Q: The target is bacteriohemerythrin from Comamonadaceae, with this sequence: MSSIAMNGFCWKDELLLGNTRMDEEHRTFALLIRGLLDAPDDALAVALDELVVHATQHFEEEDAWMRKLSFPAQACHMQEHAAVLMSAAGVRRRLRNGEFRVVRQFAAELAAWFPPHLQHLDSALAHWIFKHAWGGKPLVFRRNTPSTEAFVNAHVLL

The starting minibinder is: SDDELRPIRRAIDRQRLYEIAHKVLGEEVVSKEEFKRRVRRRAKKKGYDPDLTEEVIEEVLKQ

A: All structures and binding effects described here come from prediction, and none from laboratory measurement.

Q: In the first step, how does the binder mutation Ile12Pro alter recognition of the target?

A: Predicted recognition worsens sharply. Ile12, in the binder's first helix, rests against the target's Glu109 and Trp113, whereas proline keeps no stable contact. The binder shifts, and although its Gln15 reaches the target's Leu121, it loses Pro116 and a hydrogen bond to the Trp113 backbone. Proline cannot donate a backbone hydrogen bond, so it probably distorts the helix.

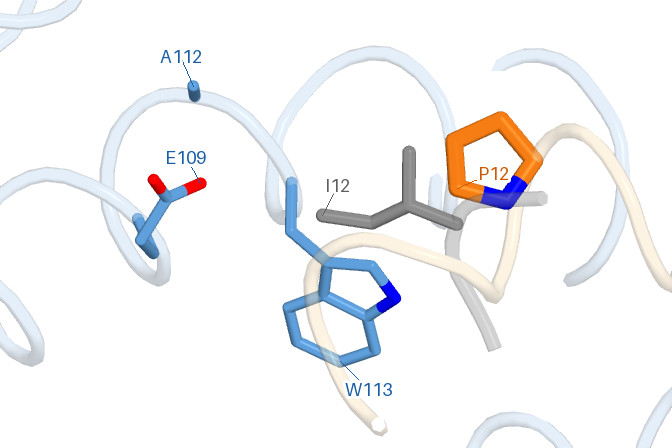
Ile12Pro is shown beside the target's Glu109 and Trp113, with the old side chain gray, the new one orange and target residues blue. The close-ups each come from a single predicted structure, whose polar contacts are dashed; the text goes by what most predictions agree on, which may be fewer bonds.

Q: How does Glu4Gln affect the thermodynamic favourability of binding?

A: It is essentially unaffected in the model, so the starting design remains the parent, the best design so far. Both side chains lie against the target's Gly90 and Arg94, and a backbone hydrogen bond with Ser87 persists. The salt bridge to Arg94 becomes a hydrogen bond, suggesting that a neutral polar partner is enough.

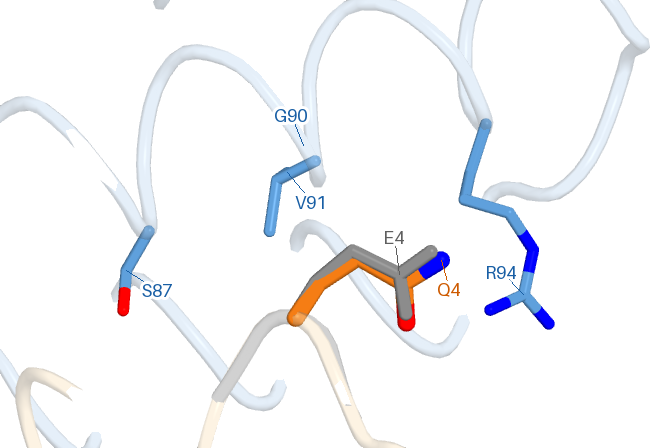
Glu4Gln is shown with the target's Ser87, Gly90 and Arg94.

Q: True or false: the Ile8Arg variant would outperform the parent.

A: False, it is predicted to fall far short. Ile8, also in the first helix, nestles among the target's Val84, Ser87, Phe106, Glu109, Leu110 and Trp113. With arginine, the model finds no reliable binding arrangement. Burying a charge in this largely hydrophobic pocket is probably too costly, even with Glu109 nearby.

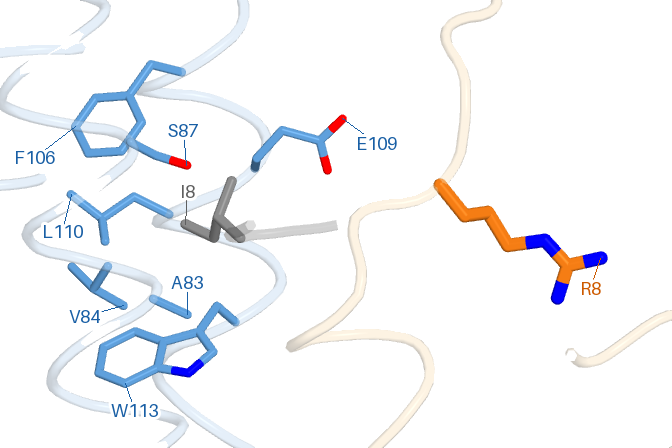
Ile8Arg, overlaid on the parent's pose, is shown with the target's Val84, Phe106, Leu110 and Trp113.

Q: What does Pro7Val + Ile8Gln do to binding?

A: It greatly weakens predicted binding. The parent's Pro7 sits on the target's Ala83 and Met86, beside the pocket holding Ile8, but this variant cannot be placed with confidence. A polar amide in that pocket is a plausible cause, though the valine may contribute.

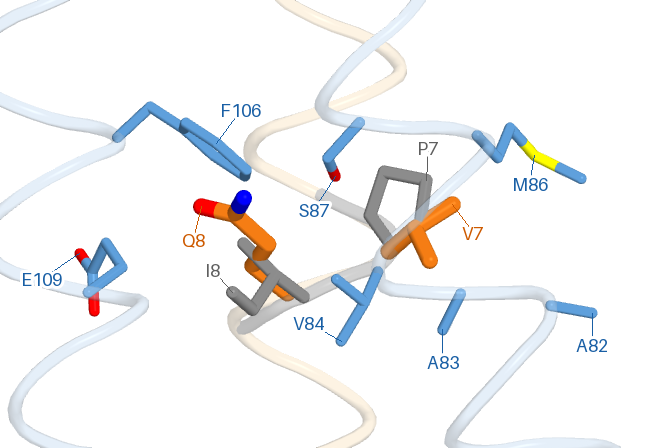
Pro7Val + Ile8Gln, overlaid on the parent's pose, is shown with the target's Ala83, Val84, Met86 and Phe106.

Q: How does Ile8Lys alter recognition?

A: Computed recognition is far worse, again without a dependable pose. Lysine has a long hydrocarbon stem, but its charged tip seems as poor a substitute for isoleucine as arginine is among the target's Val84, Phe106 and Leu110.

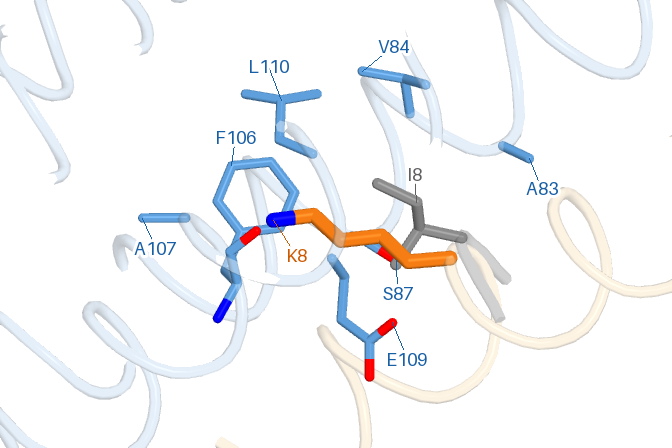
Ile8Lys, overlaid on the parent's pose, is shown with the target's Val84, Phe106 and Leu110.

Q: How is the favourability of binding affected by Ser1Pro + Glu4Arg?

A: It goes down in the prediction. The backbone hydrogen bond between the binder's Ser1 and the target's Arg94 disappears. Arg4 replaces a salt bridge with a positive charge close to the target's Arg93 and Arg94, although the binder's Asp2 now pairs with Arg94. Repulsion is a reasonable explanation, but the two mutations are not separated.

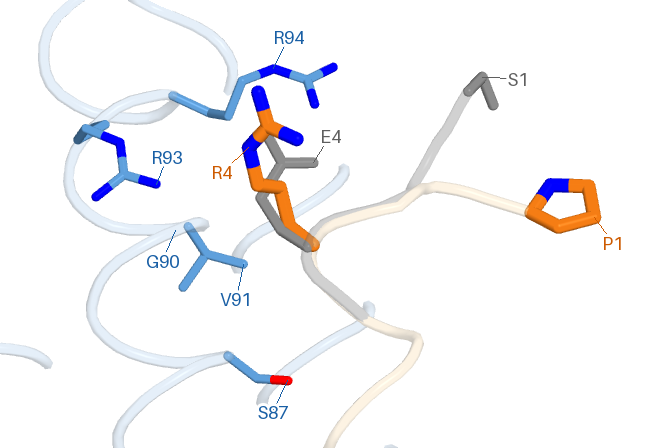
Ser1Pro + Glu4Arg is shown near the target's Arg93 and Arg94.

Q: True or false: Ile8Leu + Gln15Ala would outperform the parent.

A: True, it is predicted to bind better and becomes the new parent. Leu8 keeps the pocket hydrophobic, touching the target's Phe106, Glu109, Leu110 and Trp113, though no longer Val84. Further along the helix, Ala15 gives up glutamine's hydrogen bonds to the target's Glu80 and Trp113 backbone while staying against Pro116.

Elsewhere, the binder's Asp2 gains a salt bridge to the target's Arg101, and its Arg14 reaches Cys76 and Gln79. The helix may seat better, but neither mutation can be credited alone.

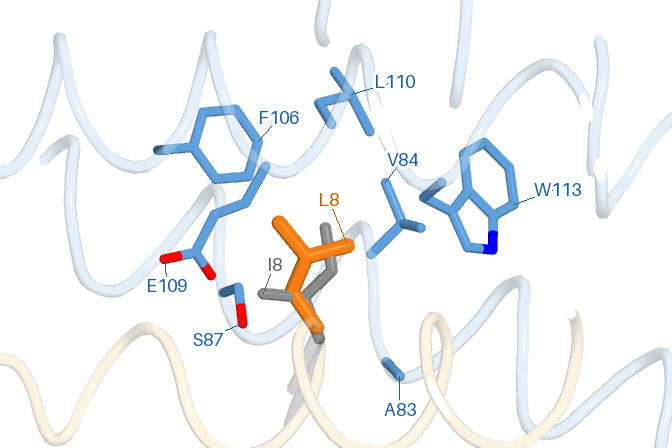
Ile8Leu is shown among the target's Phe106, Glu109, Leu110 and Trp113.

Q: What does Arg6His + Ala11Val do to binding?

A: It weakens modelled binding severely. Arg6 only grazes the target's Ser87, and histidine makes no lasting contact. Val11 meets the target's Glu80 as alanine does, but the binder moves, losing its Asp2 salt bridge and the packing of its Arg14 against Cys76 and Glu80. A branched side chain at position 11 may be too bulky for the parent's fit.

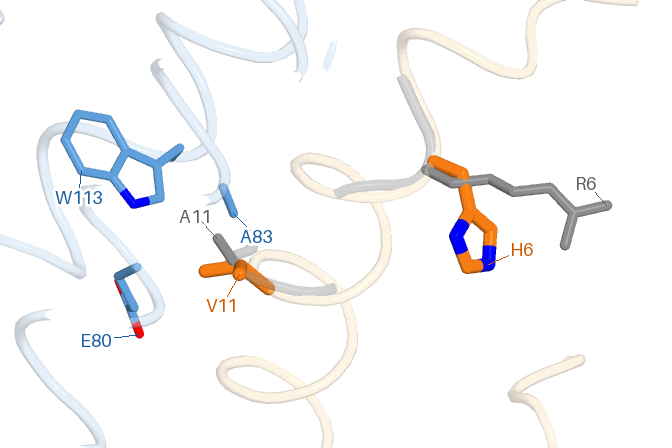
Arg6His + Ala11Val is shown near the target's Glu80, Ala83 and Trp113.

Q: How does Ala11Gln + Glu19Lys alter recognition?

A: It is predicted to deteriorate greatly. Gln11 touches the target's Ala83 as well as Glu80, while Lys19 loses glutamate's contact with His120. The pose changes, breaking the links from the binder's Asp2 to Arg101 and its Arg14 to Gln79. Crowding at position 11 could again be involved, as could the charge reversal at 19.

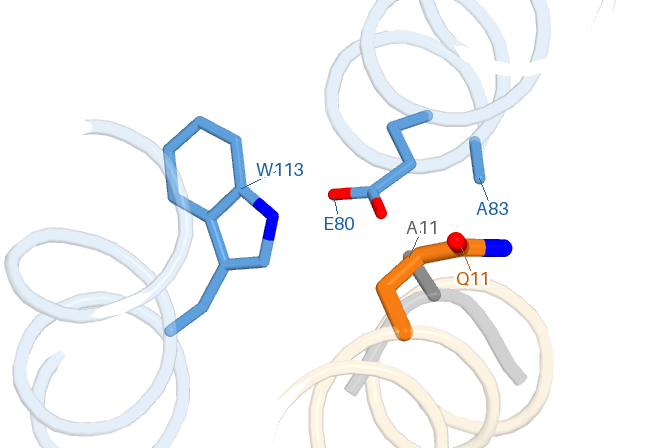
Ala11Gln is shown with the target's Glu80, Ala83 and Trp113.

Q: What happens to the favourability of binding with Pro7Leu + Arg16Gly?

A: The computed favourability drops steeply. Leu7 covers the target's Ala83 and Met86 just as proline does, and Gly16 loses only a faint contact with Ala112. Yet the binder's Asp2, Leu8 and Glu59 part from the target's Arg101, Leu110 and Ala73, respectively. The mutated residues' own contacts explain little, though glycine may destabilise the helix.

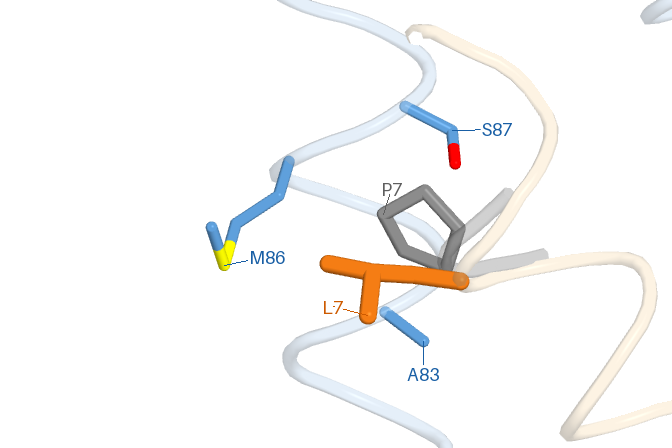
Pro7Leu is shown against the target's Ala83 and Met86.

Q: True or false: Ile12Asn + Glu19Leu would outperform the parent.

A: False, it is expected to underperform. Asn12 hydrogen bonds to the side chain and backbone of the target's Glu109 and touches Ala112 and Trp113, while Leu19 stays against His120. The binder's Arg16 also gains a hydrogen bond to the Ala112 backbone. These bonds may not repay the loss of a hydrophobic side chain beside Trp113, although Leu19 could share responsibility.

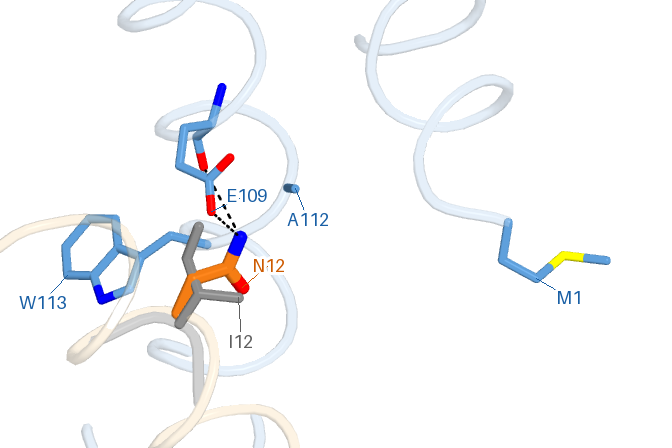
Ile12Asn is shown with the target's Glu109, Ala112 and Trp113.

Q: What does Arg14Lys + Glu19Asp do to binding?

A: It weakens predicted binding a great deal. Arg14 lies along the target's Cys76 and Glu80, hydrogen bonds to Gln79 and forms a salt bridge with Glu80. Lysine merely brushes Cys76 and Glu80. Asp19 hydrogen bonds to the target's His120, but the binder's Glu59 loses Ala73. Keeping both charges is not enough, perhaps because the side chains' shape and reach matter more.

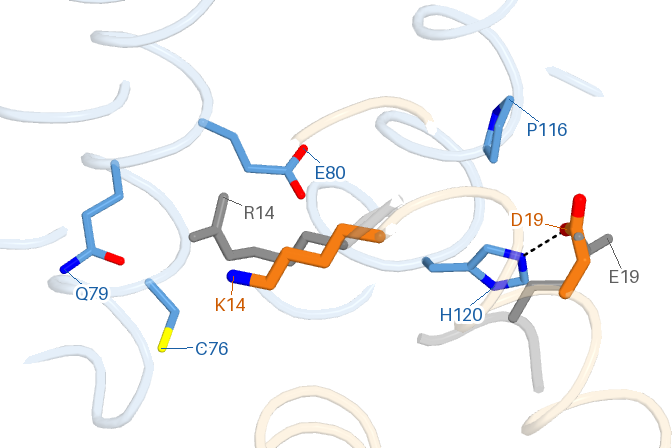
Arg14Lys + Glu19Asp is shown with the target's Cys76, Gln79, Glu80 and His120.

Q: How does Ala11Val + Leu25Gln change recognition?

A: Recognition worsens in the model. Binder position 25 has no persistent target contact with either residue, while Val11 adds the target's Ala83 and Trp113 to its contact with Glu80. Every variant that enlarges Ala11 has fared worse, which suggests limited room, although each carries a second mutation.

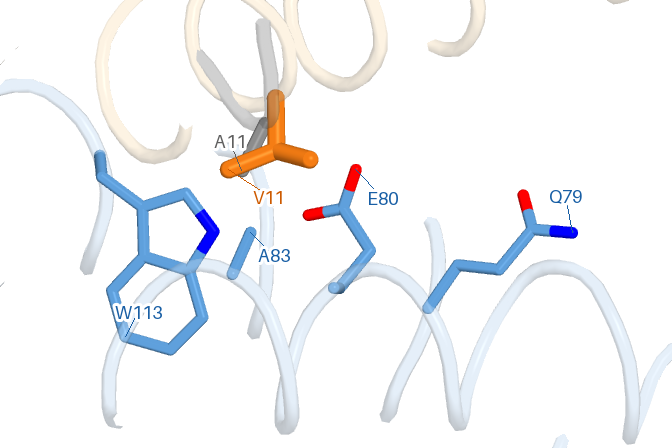
Ala11Val is shown with the target's Glu80, Ala83 and Trp113.

Q: How does Ile12Leu affect the favourability of binding?

A: It is predicted to stay about the same, so the parent is kept. Leucine trades contact with the target's Glu109 for Ala112 and remains against Trp113. Either aliphatic side chain appears able to cover that aromatic ring.

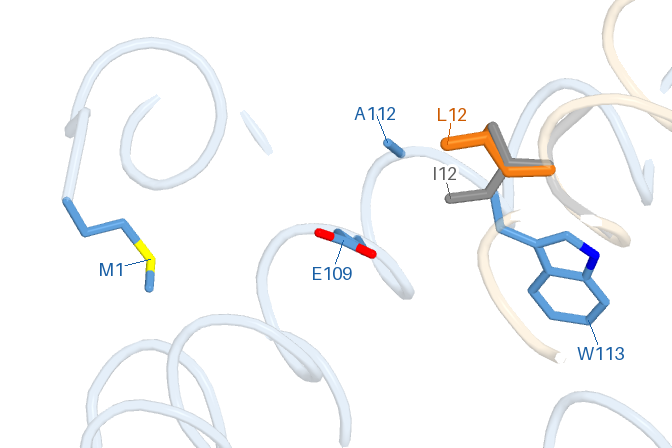
Ile12Leu is shown with the target's Glu109, Ala112 and Trp113.

Q: True or false: Arg10Tyr + Gln63Ile would outperform the parent.

A: False, the two roughly tie in the prediction, and neither mutation is kept. Tyr10 gives up arginine's marginal contact with the target's Glu80. At the binder's C-terminus, Ile63 retains the target's Ala73 and adds Phe71. Both positions seem peripheral, though small opposing effects could cancel.

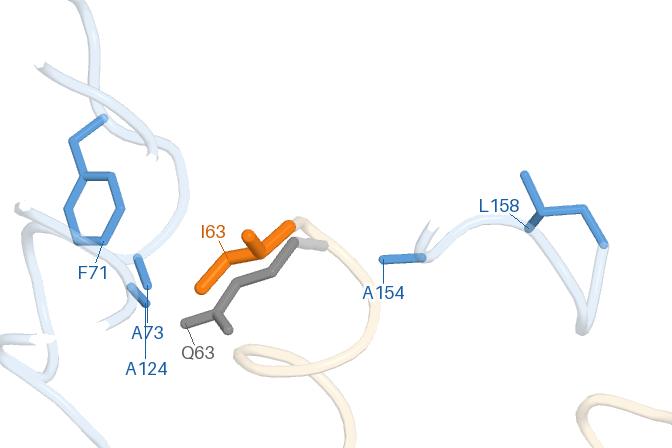
Gln63Ile is shown beside the target's Phe71 and Ala73.

Q: What does Arg14Gln do to binding?

A: It strengthens predicted binding, and this variant becomes the parent. Glutamine gives up the salt bridge to the target's Glu80 and the hydrogen bond to Gln79. It instead hydrogen bonds to Glu80 and the Cys76 backbone, while still lying against both residues.

The binder's Ala15 also gains a backbone hydrogen bond with Glu80, and Glu59, in its third helix, bonds to the Cys76 backbone. The shorter, neutral amide probably allows a closer fit, and here the gain belongs to a single mutation.

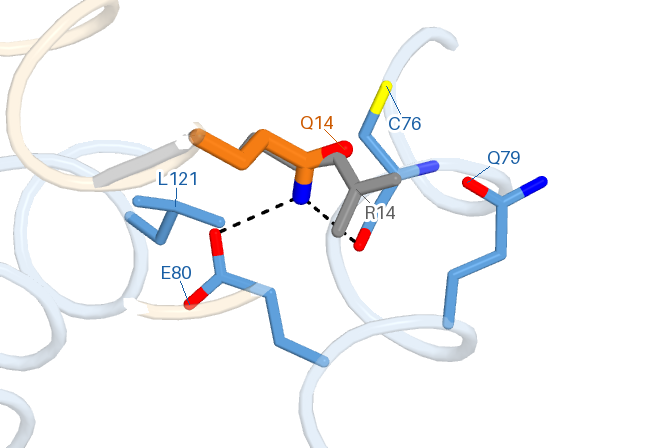
Arg14Gln is shown with the target's Cys76, Gln79 and Glu80.

Q: How does Leu5Glu alter recognition?

A: Predicted recognition falls drastically, and no credible pose emerges. Leu5, early in the first helix, lies against the target's Val102, Gln105 and Phe106. A carboxylate would likely shed water there without finding a compensating partner on this mostly nonpolar patch.

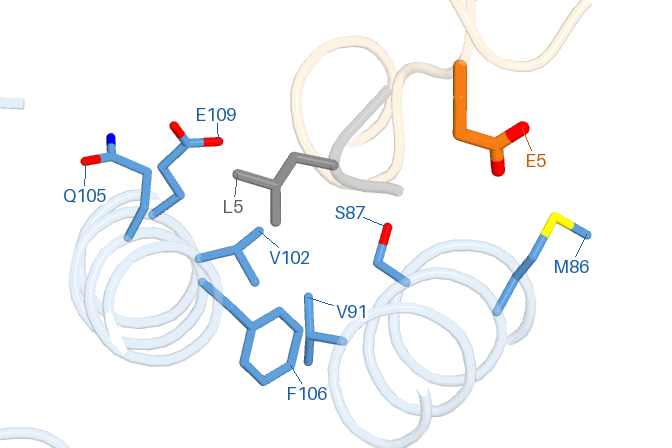
Leu5Glu, overlaid on the parent's pose, is shown with the target's Val102, Gln105 and Phe106.

Q: How is the favourability of binding affected by Leu8Val?

A: It is about unchanged in the model, so leucine stays. Valine keeps the backbone hydrogen bond with the target's Ser87 and touches Ser87, Phe106 and Glu109, but no longer reaches Leu110 or Trp113. The binder's Ile12 picks up Ala112. Hydrophobic character seems to matter more in this pocket than exact size.

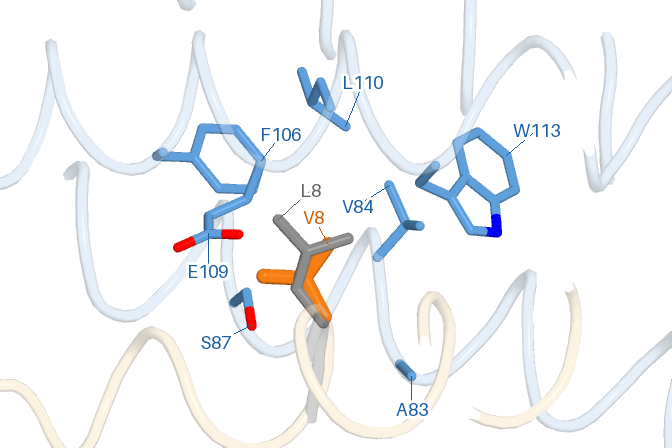
Leu8Val is shown with the target's Ser87, Phe106, Leu110 and Trp113.

Q: Which design is best overall?

A: The one carrying Ile8Leu + Gln15Ala + Arg14Gln, which has a confidently modelled interface and is predicted to bind far better than the start. Its sequence is: SDDELRPLRRAIDQARLYEIAHKVLGEEVVSKEEFKRRVRRRAKKKGYDPDLTEEVIEEVLKQ

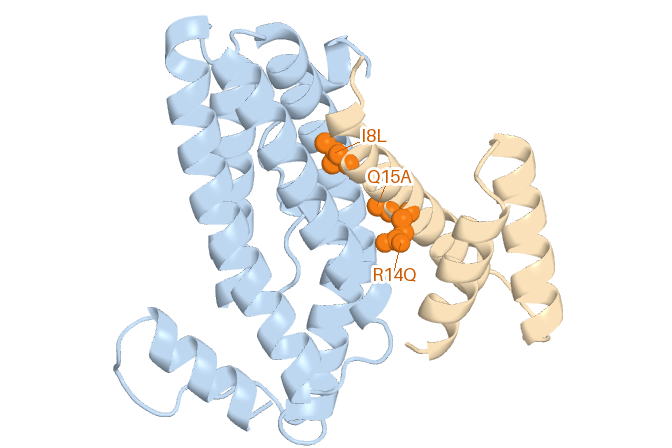
The final complex is shown with the target pale blue, the binder pale orange and side chains that differ from the start as orange spheres.

Q: What does this target want from a binder?

A: The predictions favor an intact helix presenting aliphatic side chains at binder positions 5, 8 and 12. Leu5 covers the target's Val102 and Phe106. Leucine, valine or isoleucine suits the pocket facing position 8, and isoleucine or leucine at 12 covers the target's Trp113.

Around that core, they favor glutamine at binder position 14 to hydrogen bond with the target's Cys76 and Glu80, and glutamate or glutamine at 4 to meet Arg94. Alanine is the safest choice at 11, and alanine at 15 is supported together with Leu8. The binder's Asp2 and Arg9 add salt bridges to Arg101 and Glu109, Glu19 meets His120, and Glu59 supports the Cys76 end of the site.

The clearest things to avoid are a charge at binder position 8, an acid at 5 and proline at 12. Paired mutations also caution against bulk at 11, glycine at 16, polar residues at 8 or 12, and a positive charge facing the target's Arg93 and Arg94. Extra contacts alone do not ensure better predicted binding.